Fitting a minibinder to a Planococcus DUF5063 protein

The surface covered by this binder ran across several helices, a short strand and neighboring loops of a DUF5063 domain-containing protein from Planococcus. It was rich in aspartate and glutamate, with aromatic side chains among them. The binder was a miniprotein of 92 residues.

Target sequence: MQSQEVEAFRVLATAYCDFIDSSRSFDEEESFKKLLRIISQLYTNALDLPEVEVEEEHLPDVDFPLPEVDIKHHNVYTEIFDPYHAETPVNGCLDDDIMGIYSDLKKGLLLYEQGHGIEAVWEWKFGLEEHWGEHATSAIRALHSIKFI

Starting binder: MPGLKVRVVIRPGRLYVILNGLNIKDEDDIREVAEAVIKAAKEELGDDFDEDFEDDLYDFLYDYLEDELRRYPGRDGYRREVVEVYNPKLKR

Predicted complex (target, then binder):
Amino acid sequence: MQSQEVEAFRVLATAYCDFIDSSRSFDEEESFKKLLRIISQLYTNALDLPEVEVEEEHLPDVDFPLPEVDIKHHNVYTEIFDPYHAETPVNGCLDDDIMGIYSDLKKGLLLYEQGHGIEAVWEWKFGLEEHWGEHATSAIRALHSIKFI
Amino acid sequence: MPGLKVRVVIRPGRLYVILNGLNIKDEDDIREVAEAVIKAAKEELGDDFDEDFEDDLYDFLYDYLEDELRRYPGRDGYRREVVEVYNPKLKR
Repeated sequence: MQSQEVEAFRVLATAYCDFIDSSRSFDEEESFKKLLRIISQLYTNALDLPEVEVEEEHLPDVDFPLPEVDIKHHNVYTEIFDPYHAETPVNGCLDDDIMGIYSDLKKGLLLYEQGHGIEAVWEWKFGLEEHWGEHATSAIRALHSIKFI
Repeated sequence: MPGLKVRVVIRPGRLYVILNGLNIKDEDDIREVAEAVIKAAKEELGDDFDEDFEDDLYDFLYDYLEDELRRYPGRDGYRREVVEVYNPKLKR
């Protein structure tokens, strides 16, 4: 799978996962700002990913360690889980958002490296709609609301 | 478990279970989630959801959710998870 949009997303996904892999704590202002920037870029670029069809194929199993994400301040925030329904607010967690995005992106990166580029794009687009995209939008709102005074 | 939303997506040989709003504190929560998934899978698969798969799915979910509870003890927040379940009988 080769397209300008897929390559742009793959580069951003790599940068995100490398950033998370190299970080032990996110309680500094610059770390939160970098998270906000990268997650926003991932979301915007994911909207441009092509629709792909995966037929009668078994996805390869991929396994990878999850890095430790330690957020001591601002980890827990409040949100309405479905903004189009009147629901009781729930607590979200930035560490869960960071890892949920990481897990989905890393899976696709490993599939891509194994020569399964169509499957990688499908997984990224599926996750945008059903998993990491939800994490991304929740994280963006929470990160935007942090006051550094 | 207020706010839990369960969806399933089928591919050949796999079921993707989408769990939005997961908040497991004990075994009662595990059973509640597993039963919600069984209900969603039955609605999606209809006659393709036989008793053998139902039993296997329930056992898998229970083990997965026990591991989730052990991995994230004392969490205050709701989680979003996607679980892949292998079943070679799935043709959609």

All structures here were modeled, so every effect on binding is a prediction rather than a measurement. Each variant added mutations to the binder and was compared with its parent, the best design so far.

The first variant combined R14V and R75K. Binder R14, on the second strand, lay against target L59, while R75, in a loop, formed a salt bridge with target D95. Predicted binding hardly changed, and the starting design stayed. Neither replacement held a steady contact, though binder Y86 gained a hydrogen bond to target D61 that may have compensated.

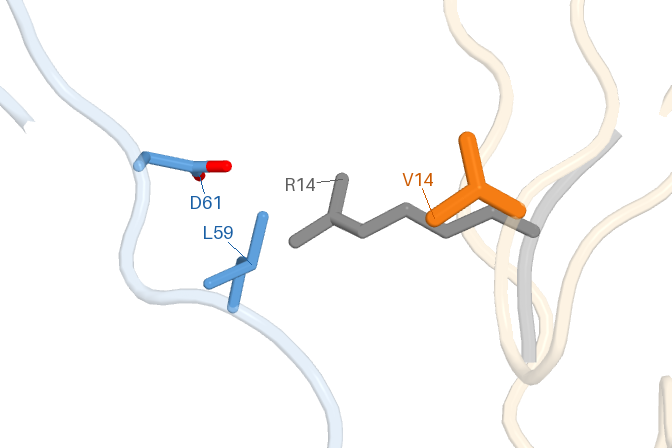
R14V with target L59 and D61, showing the old side chain in gray, the new one in orange and target residues in blue. The close-ups each come from a single predicted structure, whose polar contacts are dashed; the text counts only contacts that most of the models share.

Next came R11V, E81P and Y86F. On the binder's first strand, R11 rested on target V54 and W122. On the third, E81 sat near the like-charged target D96, and Y86 grazed target H58. The result was a predicted gain, and all three were kept. V11 still met target W122, P81 and F86 made only faint contacts, and binder R14 gained a salt bridge to target E123. Relief of charge repulsion may have helped, but no mutation was tested alone.

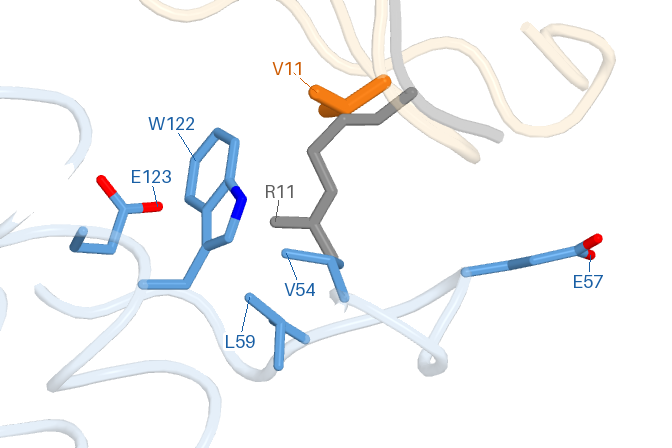
R11V among target V54, E57, L59, W122 and E123.

Y58R and V82A changed a binder helix residue with no steady target contact and a third-strand valine that leaned on target H131. This pair brought a predicted gain and was carried forward. R58 found no partner and A82 only brushed target H131, so their contacts did not explain it. In the resulting model, however, binder P81 occupied the patch that binder R80 had covered at the start, suggesting that the strand had shifted.

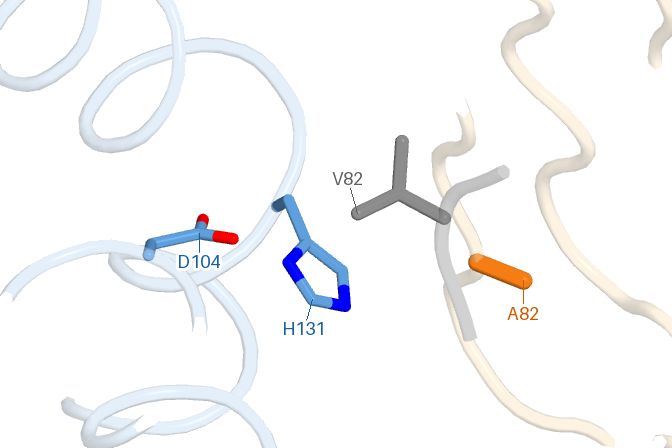
V82A beside target D104 and H131.

R71I and R75A replaced two arginines that now lightly touched target L66 and C93, respectively. A predicted loss followed, and both arginines stayed. Neither new side chain reached the target consistently. With so little contact at stake, the cost may have come from removing positive charge near an acidic surface.

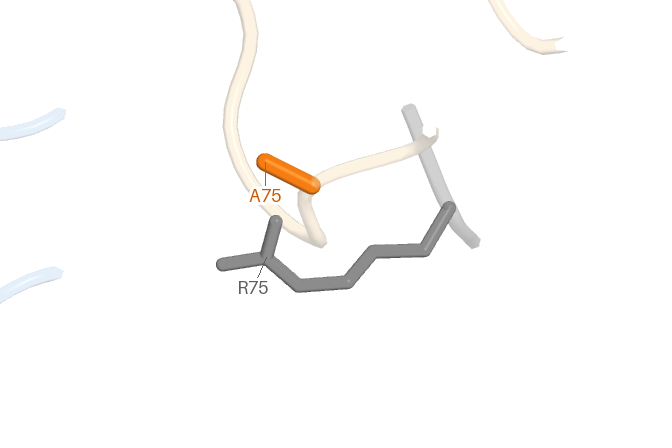
R75A, with the old binder overlaid on the new pose and no target residue near enough to draw.

Another variant paired R71K with R79E. Binder R71 skimmed target L66, while loop residue R79 lay against target F81 and V90 and formed a salt bridge with E87. The predicted loss was large, and the pair was dropped. K71 had no steady contact, and E79 retained only target V90. Since lysine preserved the charge at 71, the likelier cause was the reversal at 79, which could turn attraction into repulsion.

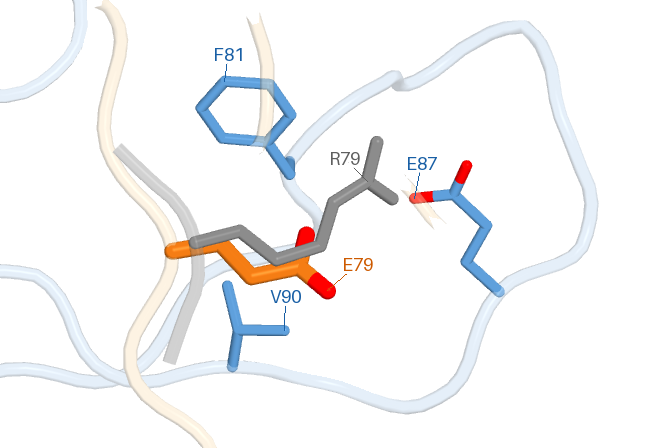
R79E with target F81, E87 and V90.

A82K, V85I and L90I came together. Binder A82 and V85 made glancing contact with target H131 and K107, respectively, and L90 had no steady partner. The prediction stayed level, so none was kept. K82 formed salt bridges with target D104 and E123 and a backbone hydrogen bond to H131, while neither isoleucine engaged. Salt bridges can add little when the charges must give up water to form them, which may have applied here.

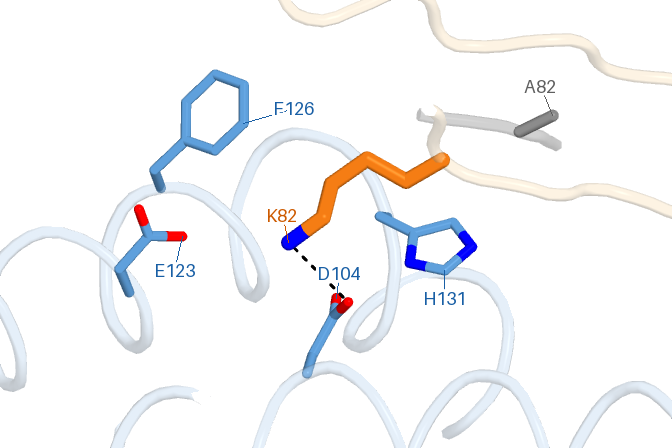
A82K among target D104, E123, F126 and H131.

R14M and A82L altered the arginine resting on target L59 and the alanine near target H131. Neither a gain nor a loss was predicted, and the best design so far stood. M14 just reached target K107, while L82 settled against target F126 and H131. The effects may have canceled, or both positions may simply have been tolerant.

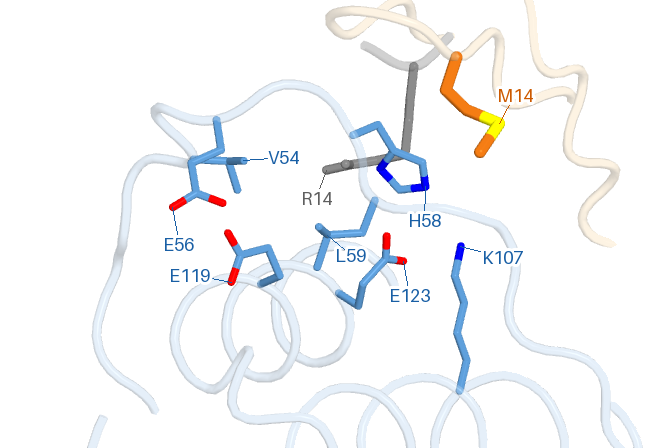
R14M with nearby target residues, including E56, L59, K107 and E123.

Y16D and P81R were tried next. Binder Y16 lay across target W122, E123 and F126, hydrogen bonding to E123, and binder P81 nestled against target F81, E134 and H135. This variant was discarded after a large predicted loss. D16 kept only target F126, which binder V9 no longer touched, although R81 formed salt bridges with target E79 and E134. Trading an aromatic ring for an acid beside a glutamate was probably costly, and removing the proline may have been too.

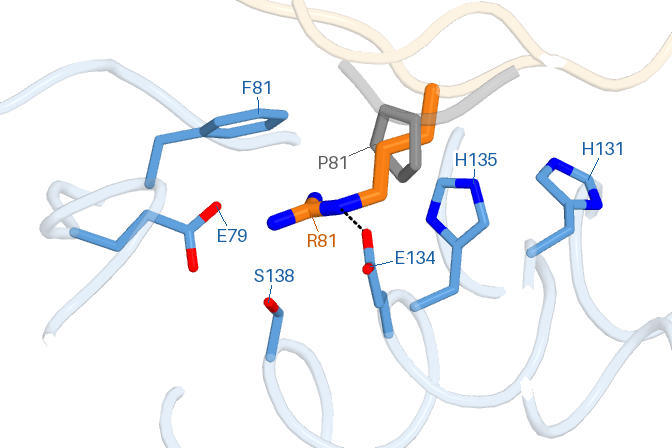
P81R with target E79, F81, H131, E134, H135 and S138.

The following variant carried N20L, G77W and P81Q. Binder N20 touched target F81, G77 shared a backbone hydrogen bond with target N91, and P81 sat against target F81, E134 and H135. The models gave a predicted loss, and nothing was retained. L20 and Q81 made only marginal contacts. W77 lay on target N91 and C93 without glycine's hydrogen bond, though binder D76 gained one to target N91. Looser packing around target F81 was a plausible cause.

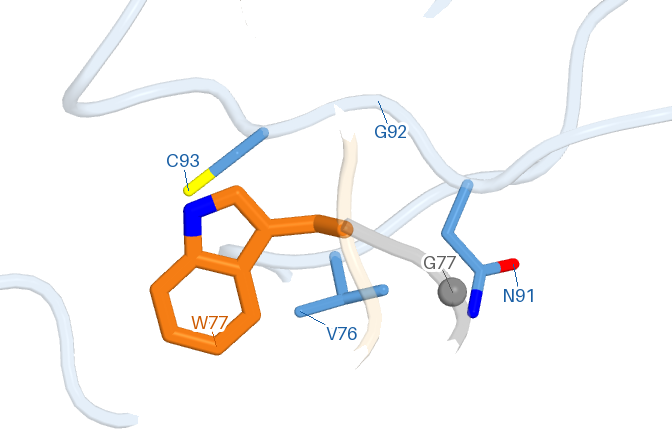
G77W near target V76, N91, G92 and C93, with the old binder overlaid on the new pose.

G13A and P81Y changed a loop glycine that grazed target E57 and the same proline against target F81, E134 and H135. A large predicted loss ruled them out. A13 made fuller contact with target E57, but Y81 merely brushed target D96 and H131. The bulky tyrosine apparently could not sit where the compact proline had, although losing glycine's flexibility may also have mattered.

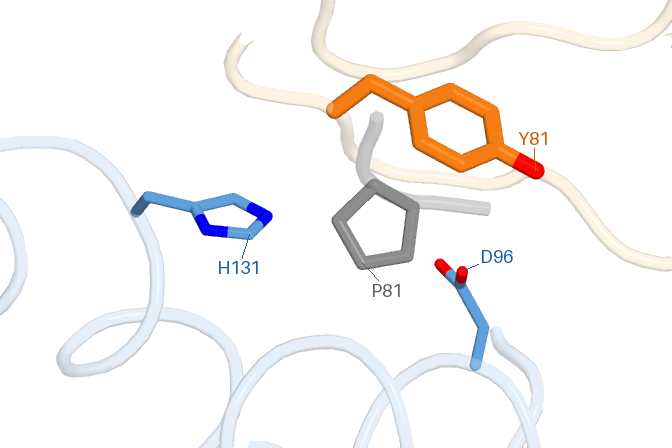
P81Y near target D96 and H131, with the old binder overlaid on the new pose.

Then came V9L, G21L and N87A. Binder V9 sat on target W122 and F126, while G21 and N87 lightly touched target F81 and L59, respectively. Predicted binding was about the same, and the mutations were left behind. L9 met the same two rings, L21 pressed against target F81, and A87 lost contact. Valine may already have covered those rings well enough.

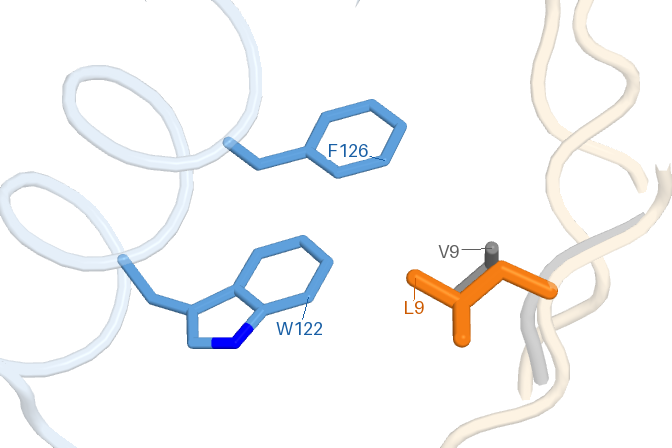
V9L against target W122 and F126.

P73A and E84V replaced a loop proline and a third-strand glutamate, neither in steady contact with the target. They produced a predicted gain and joined the best design so far. The new residues made no steady contacts either, but binder R75, D76 and Y78 picked up target C93, N91 and G92, respectively. Removing the proline may have let this loop settle, and removing the acid may have eased long-range repulsion.

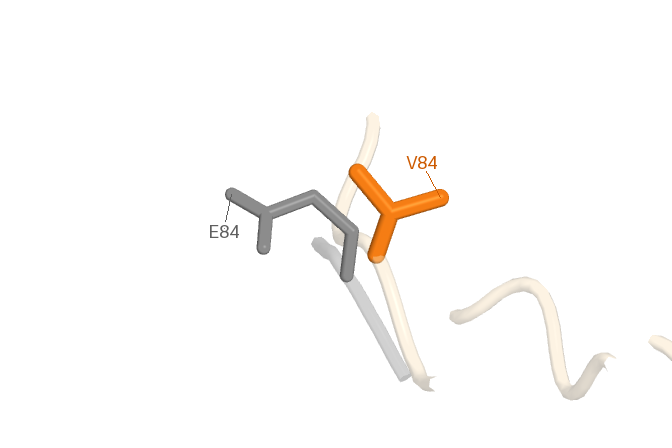
E84V, with no target residue close enough to show.

I24V, K25R, E68D and R71Y altered two loop and two helix positions, all lacking steady target contacts at this stage. A gain was predicted, and all four were adopted. Only Y71 reached the target, faintly at D96, and binder R75 stopped resting on target C93. These contacts offered no clear explanation.

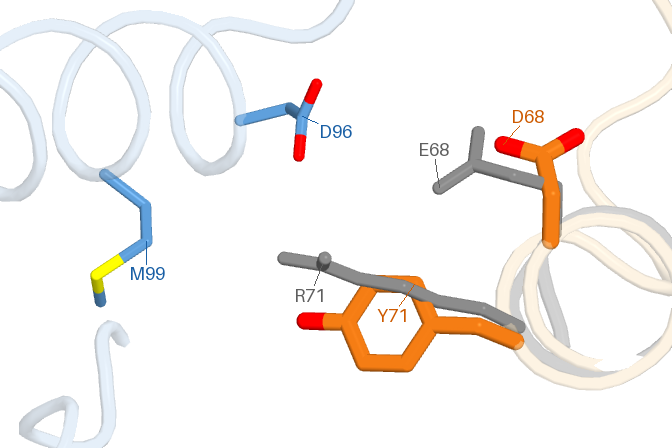
R71Y and E68D with target D96 and M99.

N20R, Y78M and P81K followed. Binder N20 touched target F81, Y78 lay along target G92, C93 and D96 with a hydrogen bond to D96, and P81 contacted target F81, H131, E134 and H135. The outcome was a predicted loss, so the variant was set aside. R20 and K81 formed salt bridges with target E134 and E130, respectively, but M78 lacked the tyrosine's hydrogen bond and binder K5 lost its bridge to target D82. The new charge pairs seemingly could not replace the earlier fit.

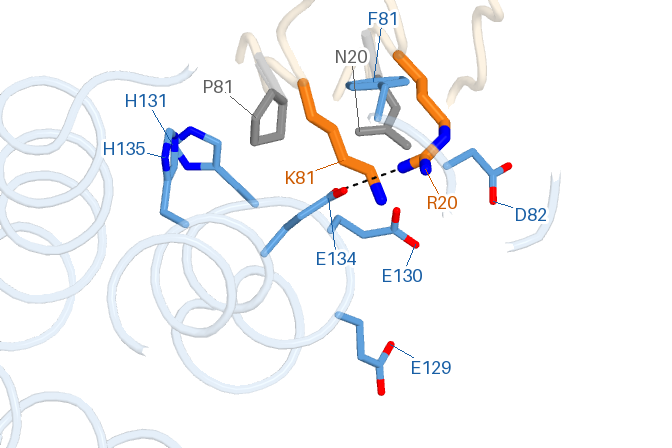
P81K and N20R among target residues including F81, E130, H131, E134 and H135.

R7Q, N20M and R75M replaced the asparagine on target F81 and two arginines, R7 paired with target E130 and R75 now paired with target D95. This gave a large predicted loss and was not kept. Q7 scarcely reached target E130, M20 moved onto target E134, and M75 lay on target C93. Losing two salt bridges was the likely reason, though the change at 20 may have contributed.

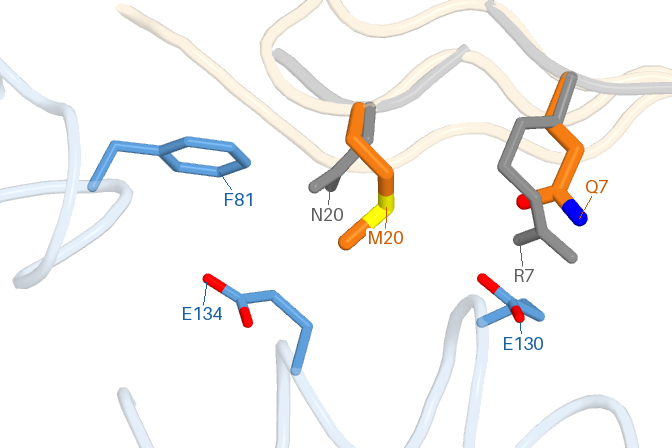
N20M and R7Q with target F81, E130 and E134.

R14A was combined with R75N. Binder R14 rested on target L59 and hydrogen bonded to the backbone of target E56, while R75 bridged to target D95. A predicted loss left the best design so far unchanged. A14 had no steady contact, N75 only skimmed target N91 and C93, and binder V11 and D76 lost their contacts with target V54 and N91. Because earlier variants had tolerated replacing R14, the missing charge at 75 was the stronger suspect.

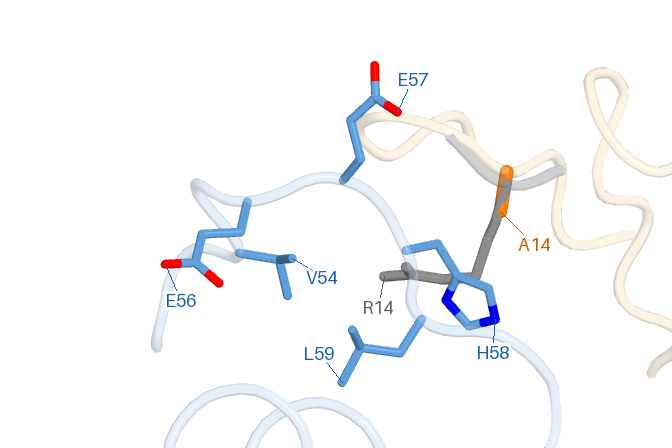
R14A with target V54, E56, E57, H58 and L59.

The best design overall carried R11V, I24V, K25R, Y58R, E68D, R71Y, P73A, E81P, V82A, E84V and Y86F. It showed a large predicted gain over the start, with a confidently modeled interface.

Final binder: MPGLKVRVVIVPGRLYVILNGLNVRDEDDIREVAEAVIKAAKEELGDDFDEDFEDDLRDFLYDYLEDDLRYYAGRDGYRRPAVVVFNPKLKR

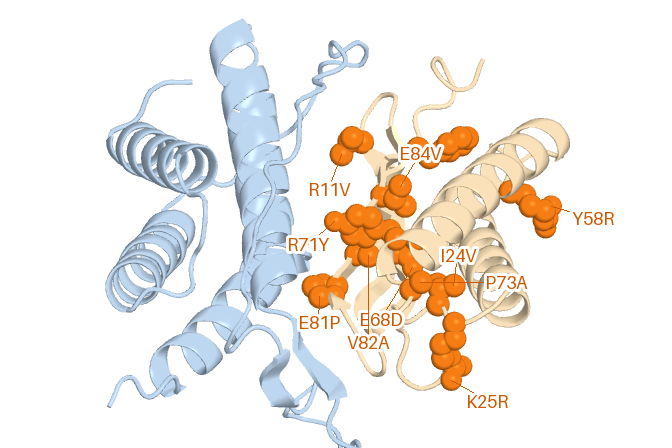
The final complex, with the target in pale blue, the binder in pale orange and side chains that differ from the start as orange spheres.

For this target, the predictions favored close packing on the aromatic residues, bordered by positive charge. Binder V9, V11, I18 and V83 supplied aliphatic side chains over target W122 and F126, and Y16 added a ring and a hydrogen bond to target E123. A compact proline at binder position 81 fitted against target F81, H131, E134 and H135. The backbone at binder 76 and 77 bonded to target N91, and binder Y72 and Y78 to target D96. Around these, binder K5, R7, R75, R79 and K89 paired with target D82, E130, D95, E87 and E57, respectively.

The predictions disfavored acids at binder 16 or 79, neutral residues at 7 or 75, and replacement of N20 or P81, although each was tested alongside other mutations. Larger side chains at 9, 21 or 82 brought no evident benefit, and new salt bridges did not by themselves ensure a predicted gain.